The starting design is an antibody Fv that sits against a Pseudomonas integrase, possibly a single domain of it, using loops from both its heavy chain (HC) and light chain (LC). All structures and binding effects described here are computed, not measured.

Target: MAIKLKRSNLQEDKYVYTWKRDKGDGKYIGPLDRAKVDKDEGYEVLEFIENLMNVHRKDKLSDVHAVENVLHAPELSTVVSRSDLNIVAKAALRW

Starting design: VH: EVQLVESGGGLMRPGGSLKLSCAASGFTFSDYAMSWVRQTPEKRLEWVAYIKEDGSSAYYADTEKGRFTISRDNAKNTLYLQLSSLKIEDTAMYYCVRADSKHNVLDYWGQGTSVTVSS VL: DIKMTQSPSSMYASLGERVTFTCKASQDVGEAVSWFQQRPGKSPKTLIYRTSNLADGVPSRFSGSGSGQDYSLTISSLEYEDMGVYFCLQLKQRPLTFGGGTKLELK

Folding the sequences together gives this model.
Amino acid sequence: MAIKLKRSNLQEDKYVYTWKRDKGDGKYIGPLDRAKVDKDEGYEVLEFIENLMNVHRKDKLSDVHAVENVLHAPELSTVVSRSDLNIVAKAALRW
Amino acid sequence: EVQLVESGGGLMRPGGSLKLSCAASGFTFSDYAMSWVRQTPEKRLEWVAYIKEDGSSAYYADTEKGRFTISRDNAKNTLYLQLSSLKIEDTAMYYCVRADSKHNVLDYWGQGTSVTVSS
Amino acid sequence: DIKMTQSPSSMYASLGERVTFTCKASQDVGEAVSWFQQRPGKSPKTLIYRTSNLADGVPSRFSGSGSGQDYSLTISSLEYEDMGVYFCLQLKQRPLTFGGGTKLELK
Repeated sequence: MAIKLKRSNLQEDKYVYTWKRDKGDGKYIGPLDRAKVDKDEGYEVLEFIENLMNVHRKDKLSDVHAVENVLHAPELSTVVSRSDLNIVAKAALRW
Repeated sequence: EVQLVESGGGLMRPGGSLKLSCAASGFTFSDYAMSWVRQTPEKRLEWVAYIKEDGSSAYYADTEKGRFTISRDNAKNTLYLQLSSLKIEDTAMYYCVRADSKHNVLDYWGQGTSVTVSS
Repeated sequence: DIKMTQSPSSMYASLGERVTFTCKASQDVGEAVSWFQQRPGKSPKTLIYRTSNLADGVPSRFSGSGSGQDYSLTISSLEYEDMGVYFCLQLKQRPLTFGGGTKLELK
């Protein structure tokens, strides 16, 4: 069964996010084709992590935090495309 | 008009406790996260604590090591900071600050309340 | 912790001059940078958020820019009321950390 992540699964004690699609905010309209991940937007980060974990059949909270840490690694600050982030995160985590 | 008014500061000895309050008006209090920021006698600004709009989560600077507790009462439009086990280095002007989590901004500051810890 | 470095600690400028404040982060902060003004004897006031967005009620002579580790605040034409200390803040990671400030004094 596919996992579903929620806001409380992220490390908000470490990473600061905007939450643009909170209840009552209306429809989220991200970049066309969703080619990039906004690493500062909590719902975009959740969606990225959820998809990557489901593809690789990961289900632990520690896996959520591991992907989250990769997304925010300073050496990856210029890597923002969804396709590149999938590749880099898979490699970094040996998934 | 957004207004934030802090109170409850004073002169304390090390080991003492104080509870700071911040009365908010001019906006829907429960729509905004809140923060405490302090300014030391050397004029450095230090983030102290942050609390979500509904009070469900709170975050603290590591230097506090569980000595401070941020809380809010949305029915009374009031933010609190419980200071415990006070140290001389906690001497500062304590500011109540409104946060807009949609834009990731600390957008309004109160006038501050002074806490002095000396032996 | 992310360190925010502001230098110099003070500047002198004349009315009408263009003034630029700089702030350097110890790592990339993803443009999550705000700027604050503190006039003598007053509490801080938010000028700029997310690098370049002007806060409500802030005059258009203020602007912000930057990316990665390097951020700046510019006053296009200095006015008398702009005297005070200017602070940057990174909001990328907790703990939120401020720069040490740059004091602006009029000649």

Numbering is sequential along each chain, and residues without an HC or LC label belong to the target. CDR-L3 lies along the target loop from Glu12 to Val16, hydrogen bonded backbone to backbone. CDR-H2 meets Glu12 and Asp13, CDR-H3 reaches Asp25, and CDR-L1 contacts Ser77. Each candidate is made from, and compared with, the best design so far, called the working design.

What happens with HC Y59R/LC L96T? HC Tyr59 in CDR-H2 rests against Glu12 and Asp13, while LC Leu96 in CDR-L3 grazes Val16.

Prediction: The pair is expected to reduce affinity and is dropped. No reliable pose emerges. Arginine might seem suited to acidic neighbours, but losing the ring's packing may cost more, or the threonine may be responsible.

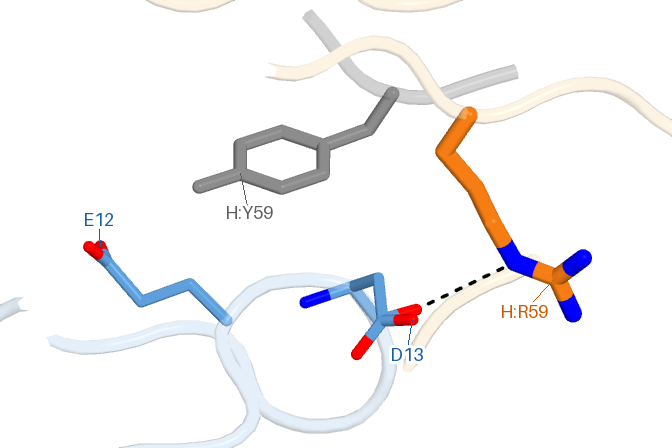
HC Y59R beside target Glu12 and Asp13, with the old side chain gray, the new one orange and target residues blue. Only one of the repeated predictions is pictured each time, with dashes for its possible hydrogen bonds; the text counts only contacts that most of the models share.

How does HC S101I/LC K92R fare? HC Ser101 in CDR-H3 lightly touches Tyr17, Thr18 and Trp19. LC Lys92 in CDR-L3 shares a backbone hydrogen bond with Val16 and a salt bridge with Asp40.

Prediction: This candidate is predicted to impair binding severely. Arginine preserves the charge, but without a dependable pose, neither larger side chain can be singled out.

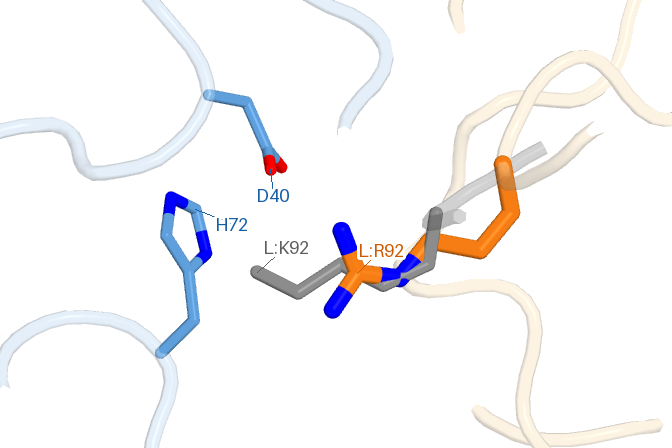
LC K92R with target Asp40 and His72.

What about HC K102S/N104F, both in CDR-H3? HC Lys102 forms a salt bridge with Asp25, and HC Asn104 brushes Val16 and Thr18.

Prediction: These replacements are expected to reduce affinity greatly. The binder's placement becomes uncertain. Serine cannot keep the salt bridge, and the bulky phenylalanine may also fit poorly.

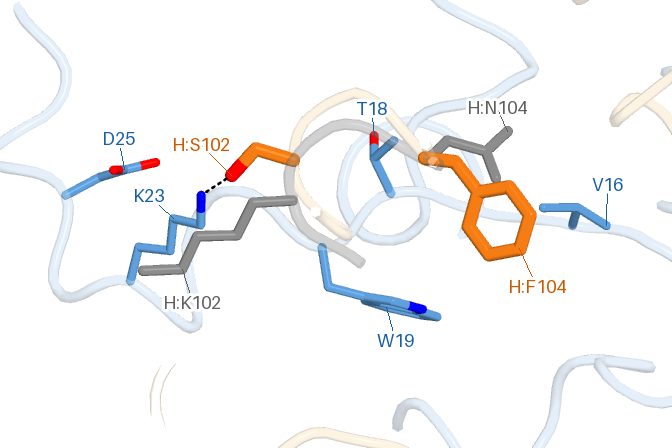
HC K102S/N104F with target Val16, Thr18, Trp19, Lys23 and Asp25.

And HC K102G/LC L96W, which replaces the lysine paired with Asp25 and the leucine at the edge of Val16?

Prediction: Binding is predicted to be sharply impaired, so the starting design stays. No clear pose is found; lost charge, a looser loop and crowding by tryptophan are all possible causes.

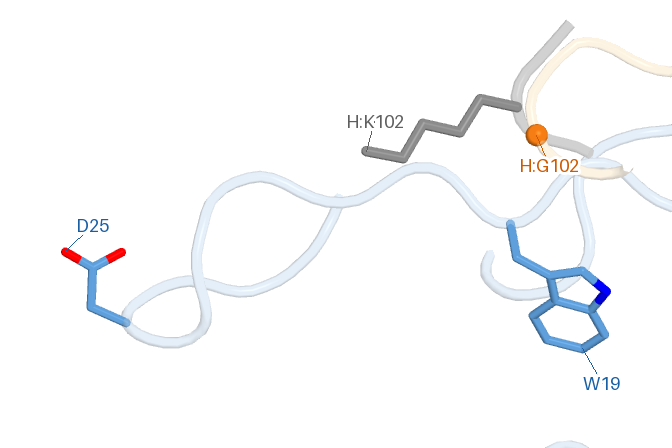
HC K102G with target Trp19 and Asp25.

What does LC Q93L do alone? LC Gln93 in CDR-L3 lies against Tyr15.

Prediction: It is expected to enhance affinity and enters the working design. Leucine keeps the Tyr15 contact, and HC Lys52 now packs against Arg7. A nonpolar side chain probably suits the aromatic ring better than a polar amide does.

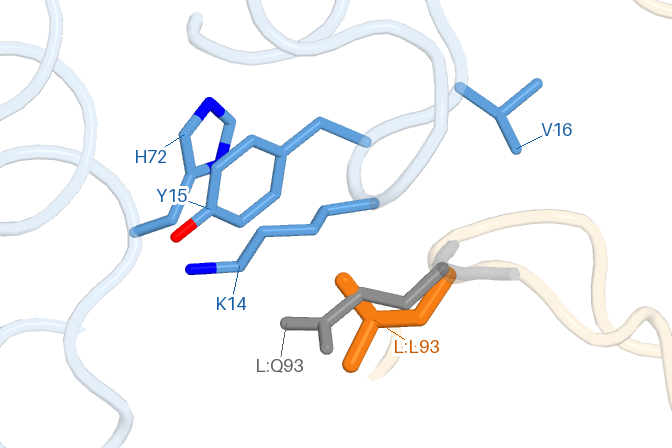
LC Q93L with target Lys14, Tyr15, Val16 and His72.

Where does HC K102S/LC K92N lead? HC Lys102 now only skims Thr18, Trp19 and Lys20, while LC Lys92 still holds Val16 and Asp40.

Prediction: The combination is predicted to impair binding greatly and is set aside. HC Ser102 hydrogen bonds to the Trp19 backbone, and HC Glu53 gains a salt bridge with Arg21. LC Asn92 keeps the Val16 backbone bond but loses the Asp40 salt bridge, a plausible cause, though the replacements are not tested separately.

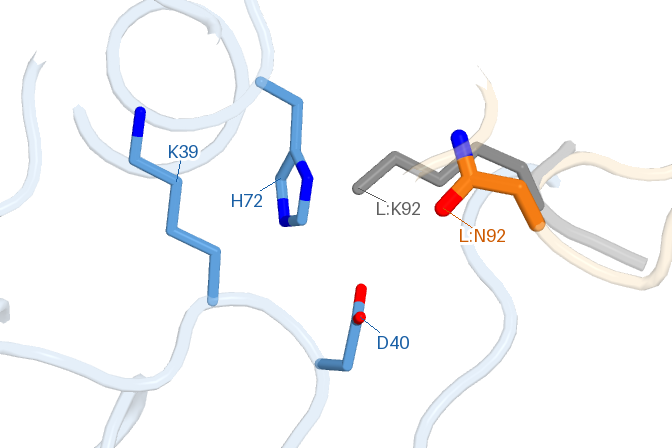
LC K92N with target Lys39, Asp40 and His72.

What would you expect of HC S30G/LC L93Y? HC Ser30 in CDR-H1 has no lasting target contact, and LC Leu93 rests on Tyr15.

Prediction: Reduced affinity is expected, so leucine stays. The new tyrosine still meets Tyr15 and adds a hydrogen bond to the His72 backbone, while glycine remains unengaged. These contacts do not explain the decline.

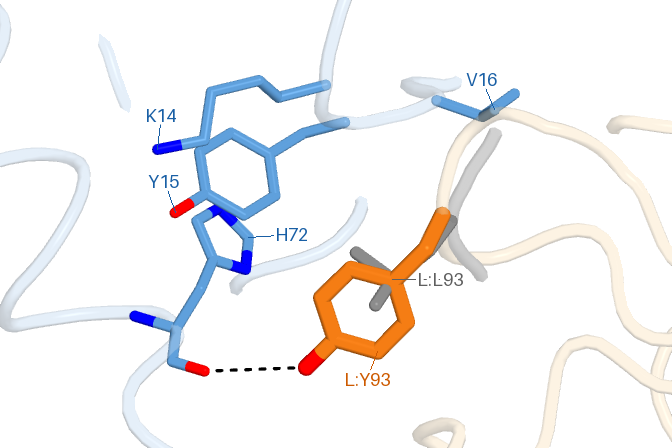
LC L93Y with target Lys14, Tyr15, Val16 and His72.

How about LC R50L/R94K? LC Arg50 in CDR-L2 grazes Thr18. LC Arg94 in CDR-L3 hydrogen bonds to the Glu12 backbone, pairs its own backbone with that of Lys14, and lies across Asp13 and Val16.

Prediction: This pair is predicted to impair binding. LC Leu50 makes no consistent contact, and LC Lys94 retains everything except the Val16 packing. Lysine may lack the breadth of arginine's flat guanidinium group, although removing the other arginine could also matter.

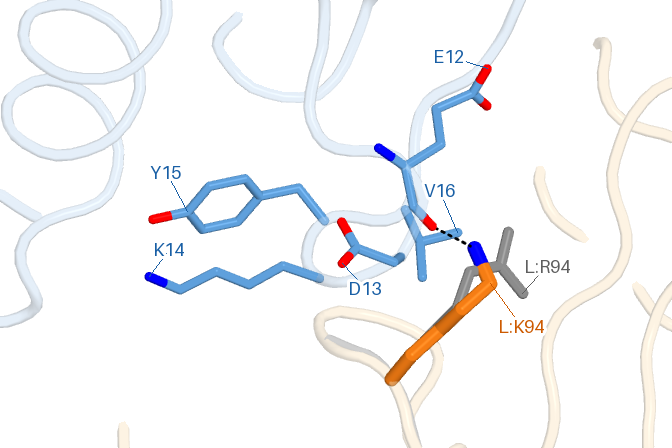
LC R94K with target Glu12 through Val16.

What if LC R94Q alone replaces that arginine, with its contacts to Glu12, Asp13, Lys14 and Val16?

Prediction: A large reduction in affinity is expected. Glutamine keeps the hydrogen bonds and Asp13 contact but also loses Val16. Here the position is isolated, suggesting that arginine supplies both useful packing and positive charge beside acidic residues.

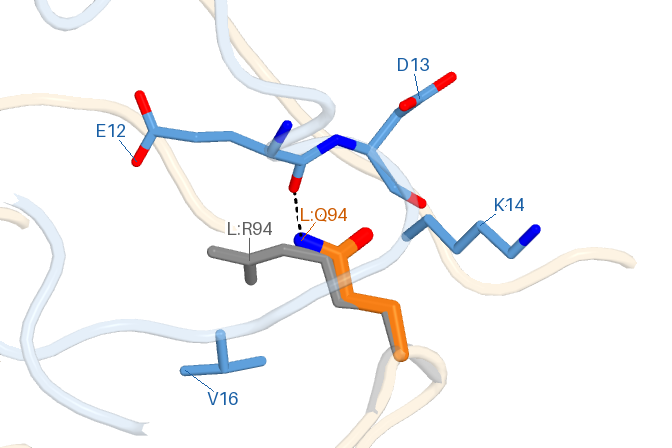
LC R94Q with target Glu12, Asp13, Lys14 and Val16.

What follows from HC D31N/LC L91K? HC Asp31 in CDR-H1 has no regular target partner, and LC Leu91 in CDR-L3 just reaches Val16.

Prediction: Binding is predicted to stay about the same, and the candidate is not kept. Both positions remain marginal, which may explain their tolerance, although LC Arg94 gains a hydrogen bond to the Tyr15 backbone.

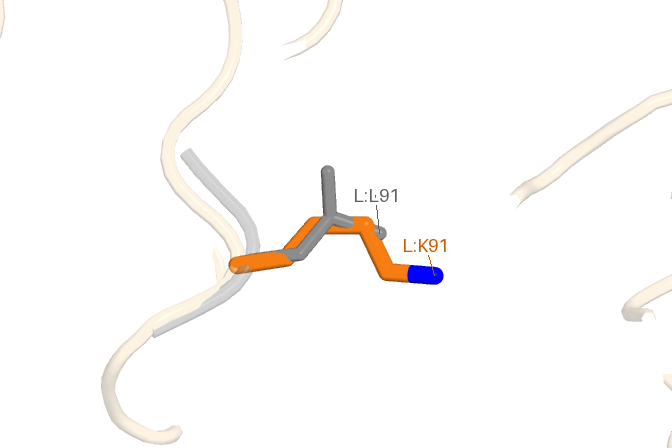
LC L91K, with no target residue near enough to draw.

How does the interface take HC K102R/LC R94S? HC Lys102 skims Thr18 through Lys20, while LC Arg94 engages Glu12, Asp13, Lys14 and Val16.

Prediction: Severely impaired binding is predicted, with no trustworthy pose. Losing LC Arg94 is a likely contributor, given the glutamine result, but the HC replacement may add to it.

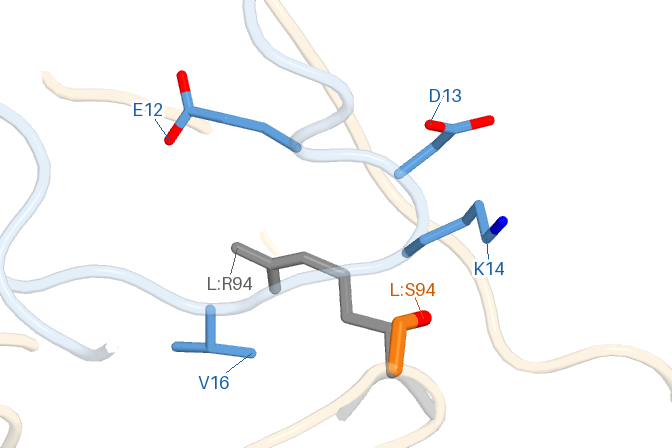
LC R94S, overlaid on the earlier design's pose, with target Glu12, Asp13, Lys14 and Val16.

What comes of HC E53D/S101N? HC Glu53 in CDR-H2 brushes Arg7, and in the working design HC Ser101 shares a backbone hydrogen bond with Trp19.

Prediction: Affinity is expected to be essentially unchanged, so the working design stands. HC Asp53 loses touch with the target, and HC Asn101 only grazes Tyr17 through Trp19. New packing of HC Asn104 against Thr18 may offset the lost bond.

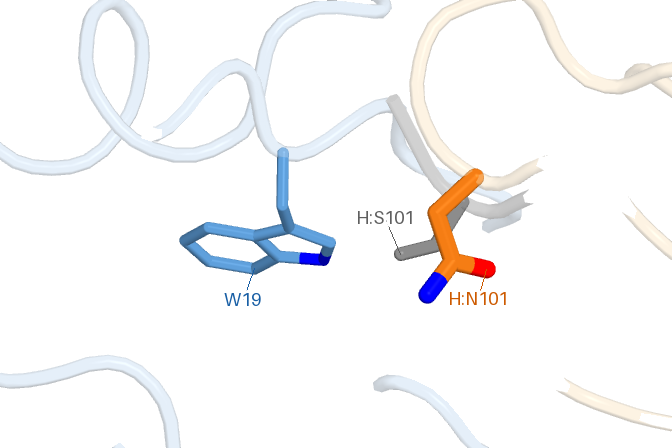
HC S101N with target Trp19.

What is the effect of HC K52R/LC E31I? HC Lys52 in CDR-H2 forms a salt bridge with Glu12 and lies against Arg7 despite their like charges. LC Glu31 in CDR-L1 makes no stable contact.

Prediction: The pair is predicted to improve binding, and both replacements are carried forward. HC Arg52 stays against Arg7 but loses the salt bridge, while LC Ile31 lightly touches Asp40. The contacts give no obvious reason. Arginines can stack, and removing a negative charge near Asp40 may ease repulsion.

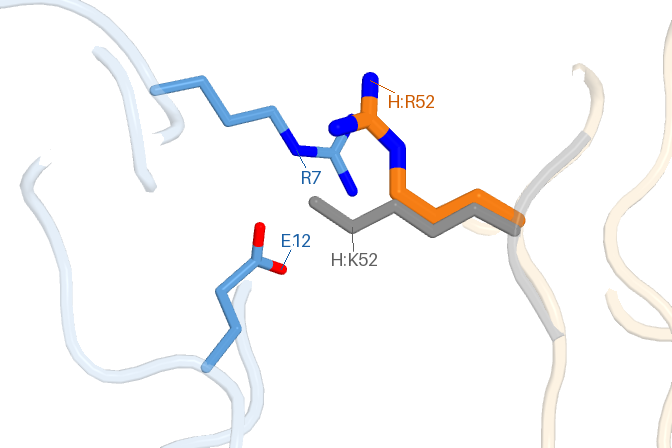
HC K52R with target Arg7 and Glu12.

What does HC Y59T do, where the tyrosine covers Glu12 and Asp13?

Prediction: This replacement is expected to reduce affinity and is discarded. Threonine reaches only Asp13. Elsewhere, HC Glu53 gains a salt bridge with Arg7, and LC Asp28 loses its packing against Ser77. The ring's broad surface probably matters, consistent with the earlier arginine candidate at this position.

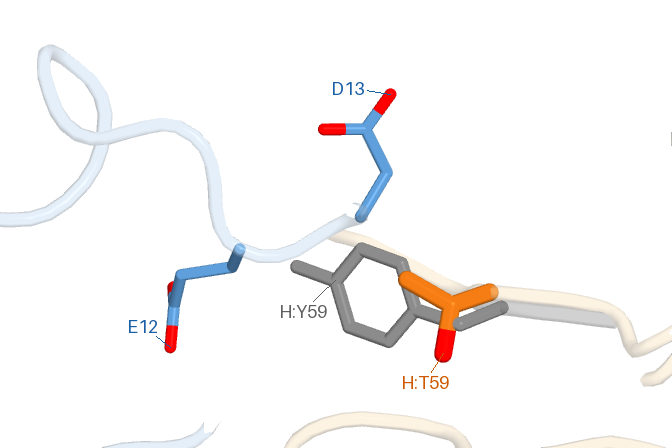
HC Y59T with target Glu12 and Asp13.

And HC A99V/H103D, in CDR-H3? HC Ala99 has no persistent target contact, and HC His103 just brushes Thr18.

Prediction: Enhanced affinity is expected, and both join the working design. HC Asp103 forms a salt bridge with Lys20, HC Lys102 gains packing and a backbone hydrogen bond with that same residue, and HC Asn104 bonds to the Tyr17 backbone. The new charge pair plausibly settles the loop, though HC Val99, still without a target partner, could help shape it.

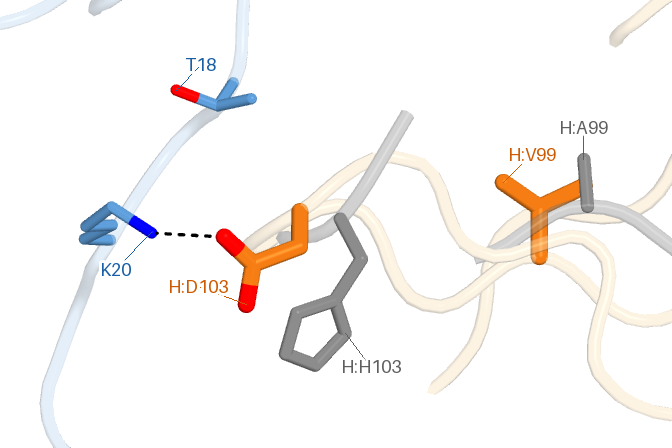
HC A99V/H103D with target Thr18 and Lys20.

The best design overall combines HC K52R/A99V/H103D with LC E31I/Q93L. Together these replacements are predicted to improve binding greatly over the start, and the interface is modelled with confidence.

Final design: VH: EVQLVESGGGLMRPGGSLKLSCAASGFTFSDYAMSWVRQTPEKRLEWVAYIREDGSSAYYADTEKGRFTISRDNAKNTLYLQLSSLKIEDTAMYYCVRVDSKDNVLDYWGQGTSVTVSS VL: DIKMTQSPSSMYASLGERVTFTCKASQDVGIAVSWFQQRPGKSPKTLIYRTSNLADGVPSRFSGSGSGQDYSLTISSLEYEDMGVYFCLQLKLRPLTFGGGTKLELK

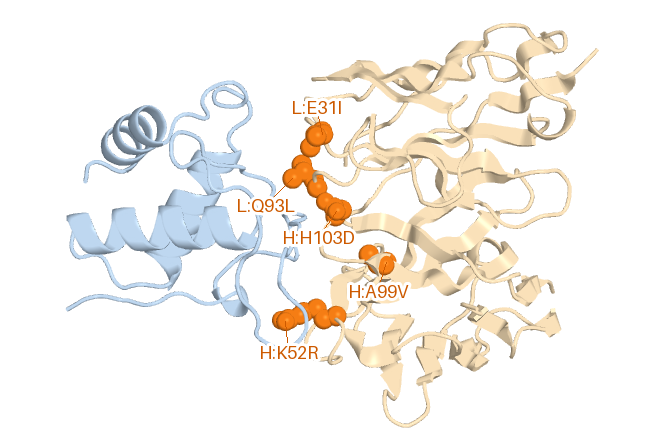
The final complex, with the target pale blue, the binder pale orange and side chains that differ from the start as orange spheres.

What, then, does this target want? The predictions favor a CDR-L3 that pairs with the target backbone and presents lysine at LC 92 for Asp40, nonpolar leucine at LC 93 for Tyr15, and arginine at LC 94 for Glu12, Asp13 and Val16. In CDR-H2, they favor tyrosine at HC 59 over Glu12 and Asp13. They also favor arginine at HC 52 against Arg7 and an acidic side chain at HC 103 facing Lys20, though each is tested only with a companion replacement. HC Ser101, HC Lys102 and HC Asn104 add hydrogen bonds along Tyr17 to Lys20, while LC Asp28 meets Ser77 and LC Arg50 pairs with Asp38.

The predictions argue against replacing LC Arg94 or HC Tyr59. They also suggest caution at LC Lys92, LC Leu96 and HC Lys102, where every change loses ground but none is tested alone. Neither a conserved charge nor an extra hydrogen bond guarantees better predicted binding.